Mutating a minibinder against a DUF7700 protein

Our target was a DUF7700 domain-containing protein from Pseudofrankia asymbiotica: MVLQAGSVGHSRPAPIPADARYVVASTLALSVSVRQMKLNAAYLMKNGKTQSEIDELLKGSDGLVDGGITISVLSADKNTEYVRLDMFDDIPHYHYFSNWHDDEAYTNYTIALDTAAVADPIDWAVQTLRVRAKEMVTRAGGEAAAAEVDWDVIPGAVDKLAQLVAERRARVPVS

We began with this 73-residue helical minibinder: SDEDEFKEDHGQFSSFAIRLGPRAARFKGSGHAREIEEAYSRLVQARSANEFLDNALKLIRLLNKAEEEERRQ

Predicted complex (target, then binder):
């Protein structure tokens, strides 16, 4: 079992936040948002865990808090998500989603980003999309969708996305 | 519902599972490897918050046991 080599699950991702920004190009939409997630004692109690179980899960911490910039590649109508790059502060990682509309066949292939090799996960995500978006959409089982995209316009769309990313990075909330 | 909350919390559940990966990998090739690998698989394949959390507890307890046995040798 090697998590950095990727793992296959069946969990559906959280919906993209309502305040996400989008760049639509050809038949794709590129999104950027900021997400923050908390797995804390209150949530665990609500899910029926005893204090002893909460202590085991959290190992004495106040909770697992993670979040940051999330970048997604979707169909232009936003009804299919192919790739999600969760460039989170603590554990940056990304997903390939296959068979999005088939609950039985759907998969969520999750890869942890090697932070020893990548100093800036957010910049890595933008550059990776600039160079590899077609390969990533195809890997996510989007071969038919990838064939319809005018790939000549995608680098320009990624440049616009990078500007939106920079704006969201500059507005880091004080917690 | 559990499934809706699981979607809402997707990122933190992914982060939680990823943190356990290196801990679990230490026991590859040990007498606990099969149990730990099966428990990790159930964790990543969970379809609800309750299923995820129950499987996380099972995995953590297996890891704690394997780590304790390692200390005693």
């Amino acid at each position: 079992m090697v998590l950095q080599a990727g793992s296959v699950g069946h969990s559906r991702p959280a919906p993209i936040p309502a305040d996400a920004r989008y760049v639509v190009a050809s038949t794709l939409a590129l999104s950027v948002s900021v997400r923050q997630m908390k797995l804390n004692a209150a949530y665990l109690m609500k899910n029926g865990k005893t204090q002893s179980e909460i202590d085991e899960l959290l190992k004495g911490s106040d909770g697992l808090v993670d979040g940051g910039i999330t970048i997604s590649v979707l169909s232009a109508d936003k009804n299919t998500e192919y790739v999600r790059l969760d460039m989170f502060d603590d554990i940056p990682h990304y997903h390939y989603f296959s068979n999005w509309h088939d609950d039985e066949a759907y998969t969520n292939y999750t890869i942890a980003l090697d932070t020893a090799a990548v100093a800036d996960p957010i910049d890595w995500a933008v550059q990776t999309l600039r160079v590899r978006a077609k390969e990533m959409v195809t890997r996510a089982g989007g071969e038919a969708a990838a064939a319809e995209v005018d790939w000549d316009v995608i680098p320009g769309a990624v440049d616009k996305l990078a500007q939106l990313v920079a704006e969201r990075r500059a507005r880091v909330p004080v917690s | 519902s559990d499934e809706d909350e699981f979607k809402e919390d997707h990122g933190q559940f992914s982060s939680f599972a990823i943190r356990l990966g290196p801990r679990a990998a230490r026991f590859k090739g040990s007498g606990h490897a099969r149990e730990i690998e099966e428990a990790y698989s159930r964790l990543v394949q969970a379809r609800s918050a309750n299923e995820f959390l129950d499987n996380a507890l099972k995995l953590i307890r297996l890891l704690n046991k394997a780590e304790e046995e390692e200390r005693r040798q």

The binder's first helix lay across target strands carrying M37, L39, L64, D66 and H93. Its third helix met a helical stretch of the target around E53, E56 and L57. All structures and binding outcomes here were computed predictions, untested by experiment. Each variant was built on, and compared with, the best design so far, the parent sequence.

We first evaluated I18->P with E37->Q, a variant predicted to bind more weakly than the start. I18 had rested against target I91, H93 and A112, whereas proline reached only H93 and may have strained the helix. Position 37 had hardly touched the target.

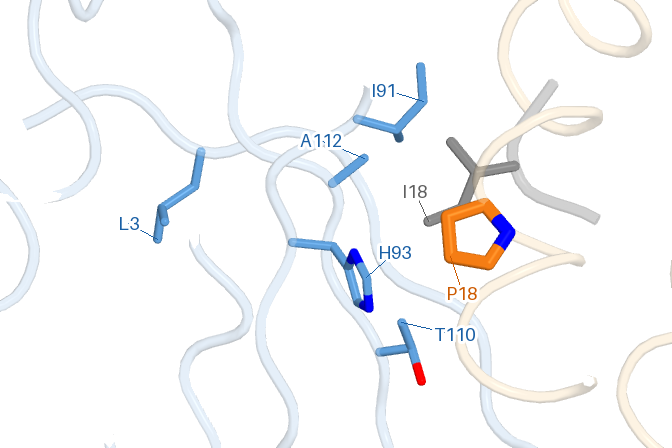
I18->P is shown near target I91, H93 and A112, with the old side chain gray, the new one orange and target residues blue. Throughout, dashed lines are the polar contacts of just the one model drawn; the description keeps to bonds found in a majority of the models.

For Q12->E with R19->W, the predicted effect was unfavorable. Glutamate gained a salt bridge to target R35, but traded backbone hydrogen bonds with target K38 and L39 for one with M37. Tryptophan lost arginine's salt bridge to target D90 and its contact with L64.

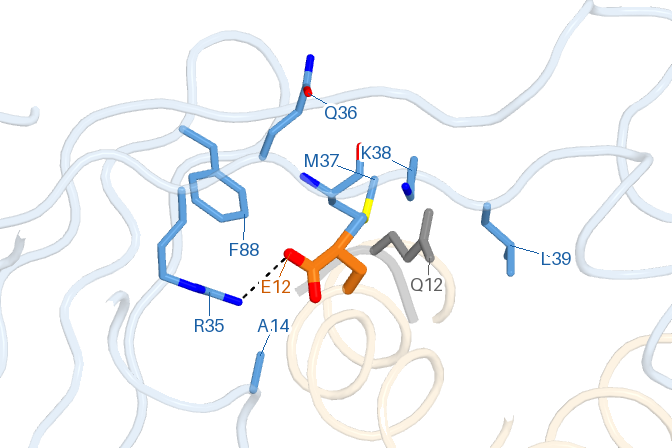
Q12->E is shown with target R35, M37, K38 and L39.

After F16->L with R61->E, the modelled interface was plausibly less stable. The ring had touched target L39, L57 and L64, and the smaller leucine kept only L64. Reversing the charge at 61 removed a salt bridge to target E56.

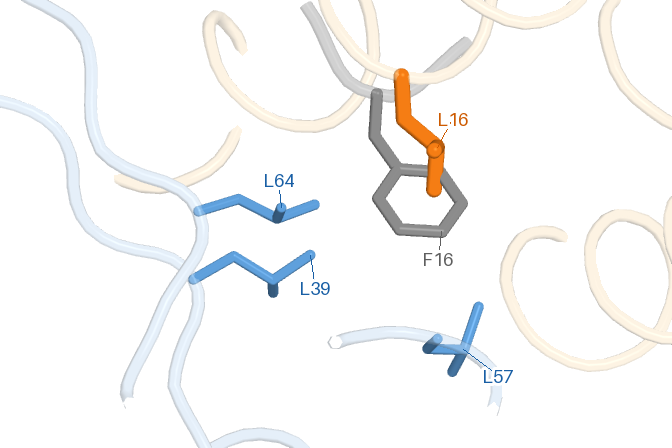
F16->L is shown with target L39, L57 and L64.

Next came Q12->L with F13->Y, predicted to bind more strongly than the parent sequence. Leucine gave up glutamine's hydrogen bonds but nestled among target M37, K38, L39, L64, V65 and D66, suggesting that this largely nonpolar patch suited a hydrophobic side chain. Tyrosine touched target L39 and hydrogen-bonded to Y43. Either mutation could have been responsible, and both were carried forward.

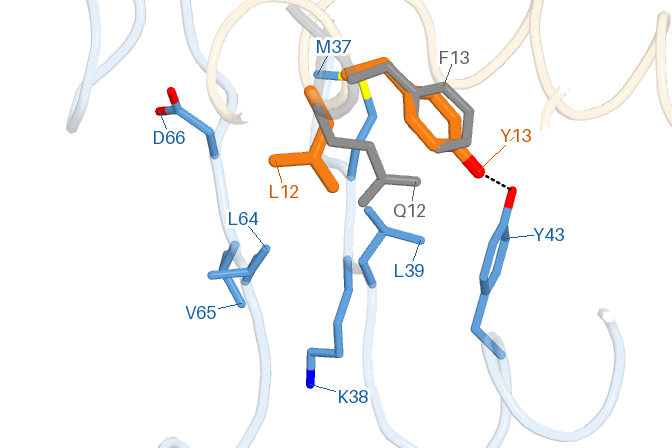
Q12->L and F13->Y are shown with target M37, L39, Y43 and L64.

The computed effect of D54->N with I60->V was unfavorable. A salt bridge to target K49 became a hydrogen bond, and valine, one carbon smaller than isoleucine, no longer reached target L57.

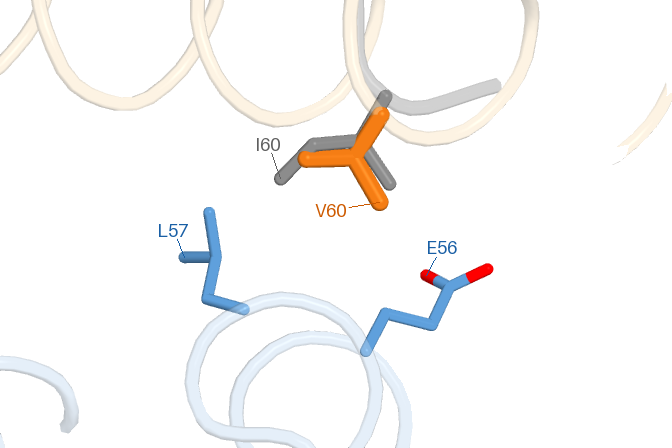
I60->V is shown with target E56 and L57.

With S15->T and I18->L, the predicted interface looked less stable. Threonine lost serine's hydrogen bond to target D66, while leucine kept isoleucine's partners. Farther along the helix, binder K7 stopped packing against target P13 and A14, perhaps reflecting a shift in fit.

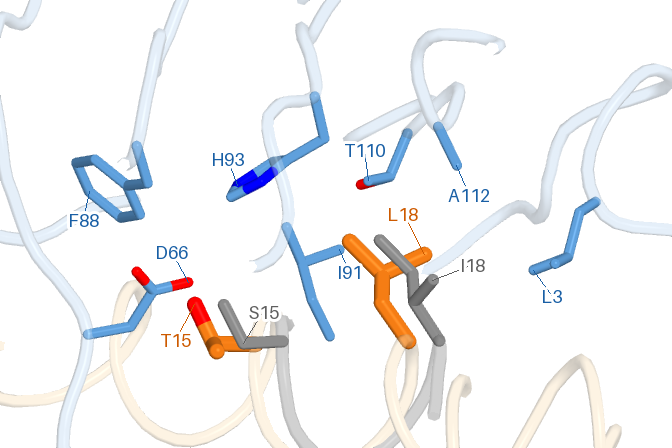
S15->T and I18->L are shown with target D66, I91, H93 and A112.

We then evaluated D9->N with P22->Q, and predicted binding was stronger. The neutral asparagine touched target L39 instead of M37, while glutamine only grazed target I91. Binder K7 gained contact with target R12, and binder L53 with target L57. Removing a proline may have steadied the helix, though neither mutation was tried alone. Both joined the parent sequence.

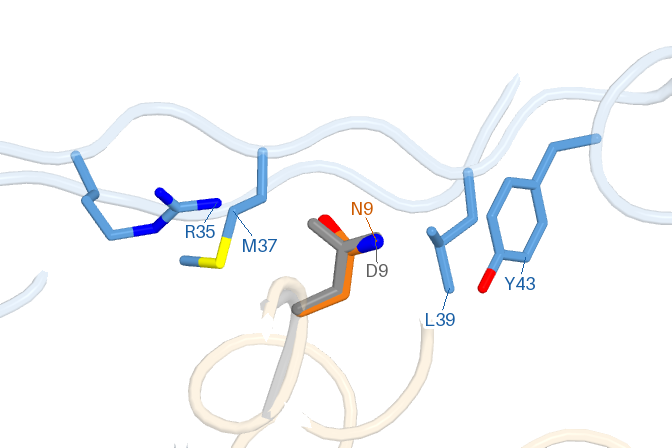
D9->N is shown with target R35, M37, L39 and Y43.

For E5->D with L12->F, the predicted effect was strongly unfavorable. Aspartate stayed against target Y43 and added a hydrogen bond. Phenylalanine lost leucine's contacts with target K38, V65 and D66, so the rigid ring may have fitted poorly. A salt bridge between binder E8 and target R35 also disappeared.

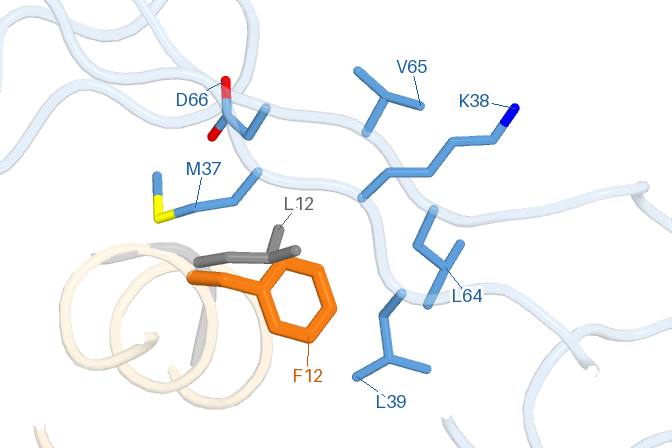
L12->F is shown with target M37, L39, L64 and D66.

After Y40->M with L53->P, the modelled interface appeared far less stable. Position 40 lost only a glancing contact. Proline kept target L44 and K49, but both it and binder F16 lost target L57, possibly because the third helix was disturbed.

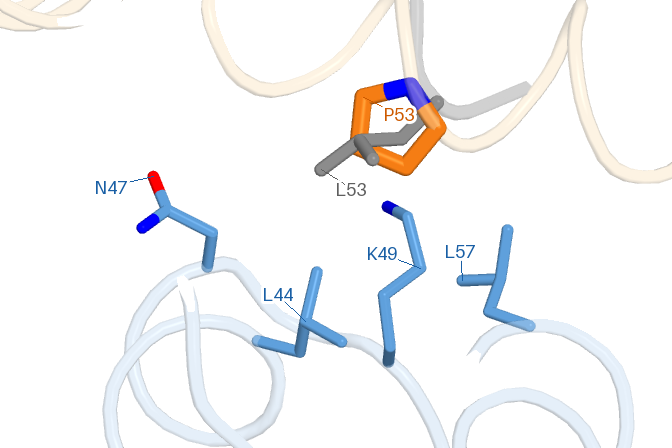
L53->P is shown with target L44, K49 and L57.

The variant with E8->S and F16->W was expected to bind more weakly. Serine lost the salt bridge and backbone hydrogen bond to target R35. Tryptophan added contact with target L39, but that extra packing did not rescue the pair.

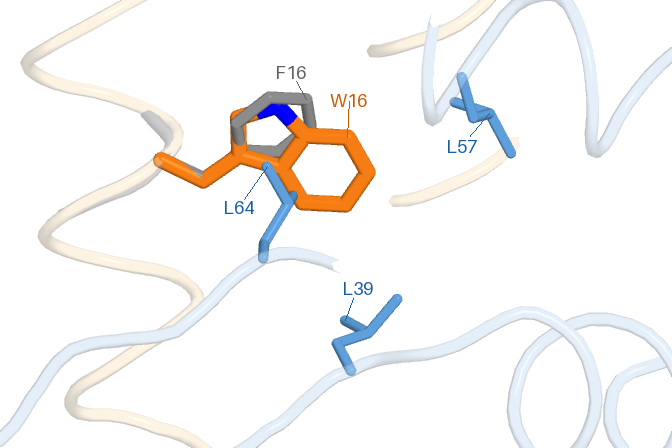
F16->W is shown with target L39, L57 and L64.

E8->W with Y40->I had an unfavorable predicted effect. Tryptophan, uncharged like serine, lost both links to target R35 and merely brushed A14 and M37. Bulk seemed no substitute for charge, although isoleucine also lost a faint contact with target S7.

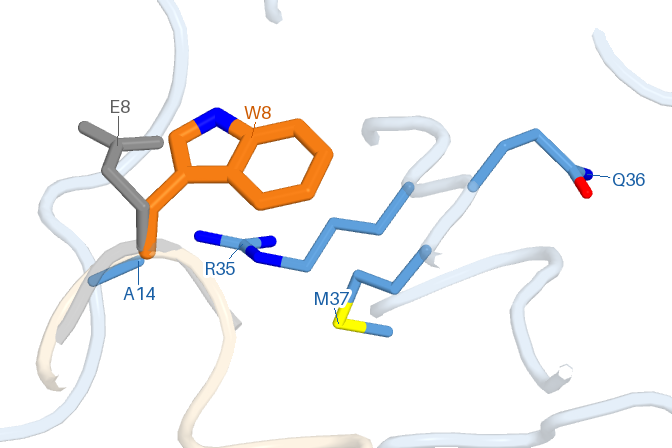
E8->W is shown with target A14, R35 and M37.

After S15->F with L57->F, the computed interface was plausibly much less stable. The binder could not be placed reliably, so there were no new contacts to interpret. Serine had hydrogen-bonded to target D66 beside I91, and a ring may have been too large there, but that remained a guess.

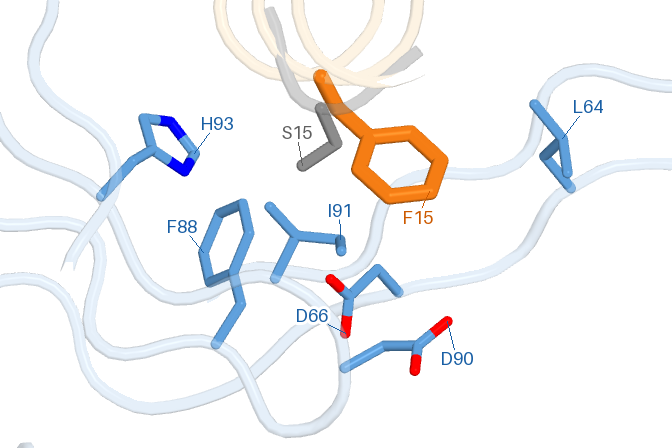
S15->F is shown with target D66, F88, I91 and H93.

We evaluated E8->D with S15->T, and predicted binding was far weaker. Aspartate kept the negative charge yet lost both links to target R35, suggesting that reach mattered too. This time threonine retained the hydrogen bond to target D66, so losing that bond could not explain both threonine variants.

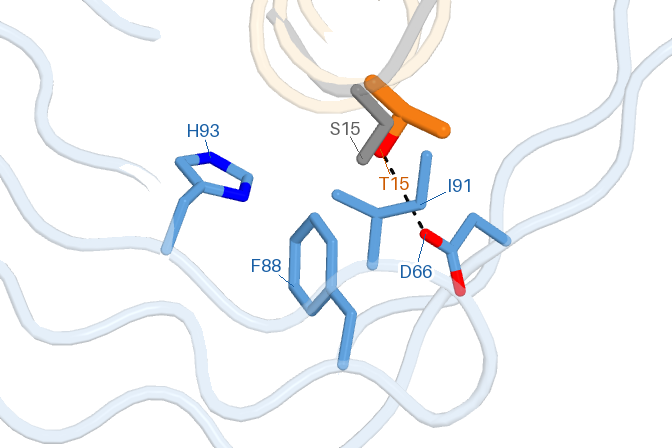
S15->T is shown with target D66, F88, I91 and H93.

The computed effect of E5->D with G11->R was strongly unfavorable. Aspartate lost contact with target Y43. Arginine made new packing where glycine had offered no side chain, but brought its positive charge near target R35 and R84. Repulsion or crowding may explain why binder E8 lost its backbone hydrogen bond to target R35.

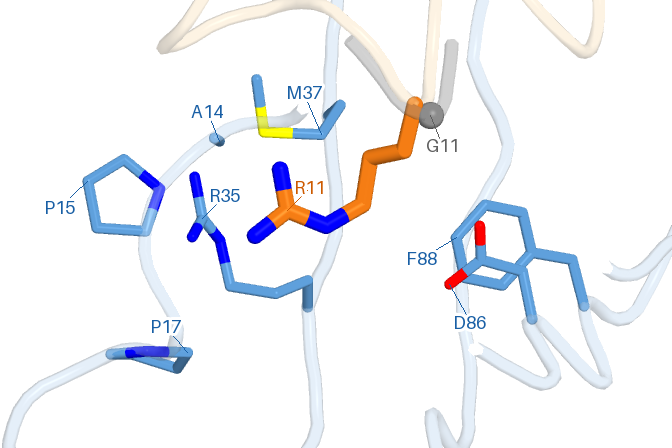
G11->R is shown with target R35, M37 and F88.

With E5->L and L57->R, the modelled interface looked far less stable. Arginine kept the old packing and added salt bridges to target E53 and E56. However, position 5 left target Y43, binder E8 lost its salt bridge, and binder D54 sat near the like-charged target E53. Those costs may have outweighed the new charge pairs.

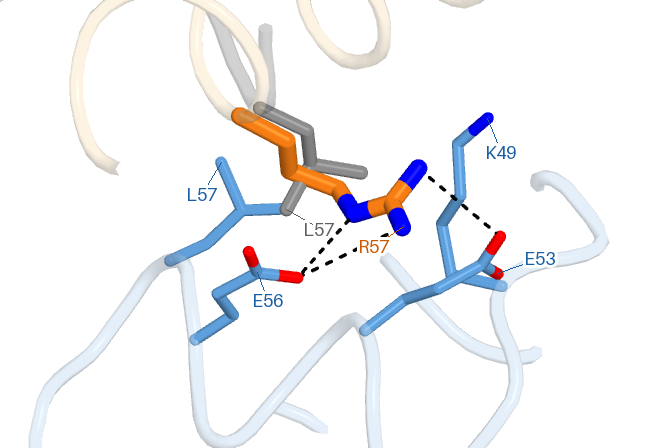
Binder L57->R is shown with target E53, E56 and L57.

The variant with E5->Y and D54->Y was predicted to bind more weakly. Y5 still leaned on target Y43, but Y54 made no lasting contact. The salt bridges from binder positions 54 and 8 to target K49 and R35 were both gone.

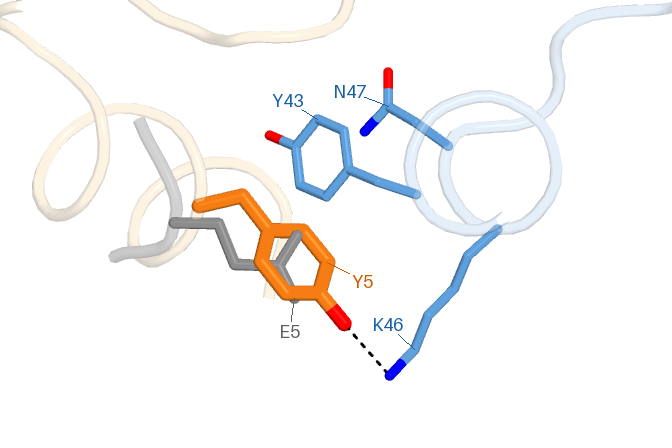
E5->Y is shown with target Y43, K46 and N47.

For F16->P with R19->K, the predicted effect was strongly unfavorable. Lysine preserved the salt bridge to target D90. Proline exchanged target L57 for M37 and, lacking the backbone hydrogen that a helix needs, probably disrupted the middle of the main binding helix.

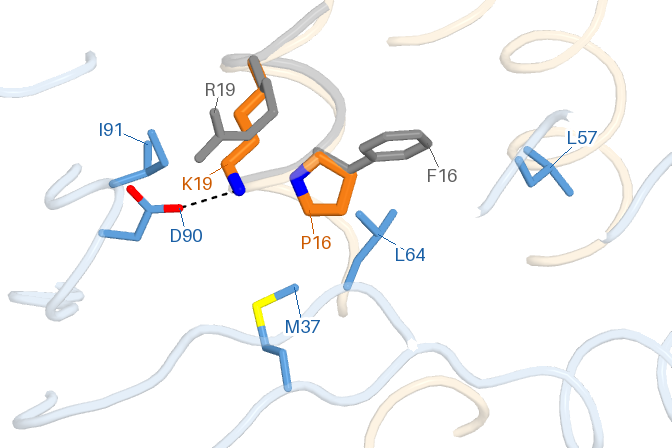
F16->P and R19->K are shown with target M37, L57, L64 and D90.

The best design overall therefore carried D9->N, Q12->L, F13->Y and P22->Q. It had a confidently modelled interface and was predicted to bind far better than the start. Its sequence was: SDEDEFKENHGLYSSFAIRLGQRAARFKGSGHAREIEEAYSRLVQARSANEFLDNALKLIRLLNKAEEEERRQ

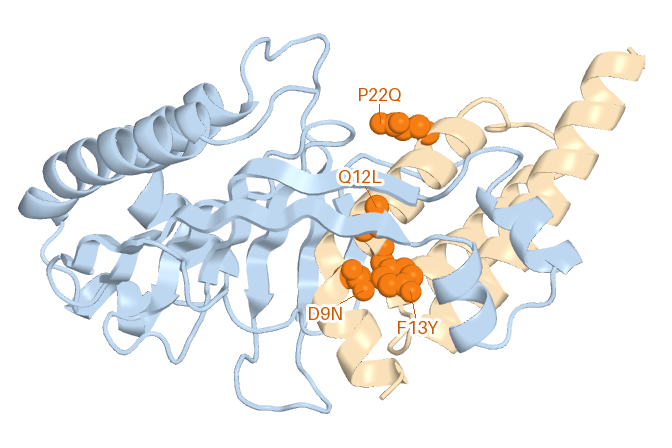
The final complex is shown with the target pale blue, the binder pale orange and the mutated side chains as orange spheres.

So what did this target want? Because mutations came in pairs, the lessons for single positions were inferences. The predictions favored a hydrophobic center on the binder's first helix: leucine at 12 against target M37, L39 and L64, phenylalanine at 16 against target L57 and L64, and isoleucine at 18 against target I91, H93 and A112. Around it, they favored tyrosine at 13 and a small serine at 15, hydrogen-bonding to target Y43 and D66, along with neutral amides at 9 and 22.

On the third helix, the predictions favored aliphatic side chains at 53, 57 and 60 around target L57. They also favored keeping binder E8, R19, D54 and R61 paired with target R35, D90, K49 and E56, respectively, and binder E5 beside target Y43. They argued against prolines in the binding helices, rings at 12 or 15, a large positive residue at 11, and any shortening or neutralizing of the glutamate at 8.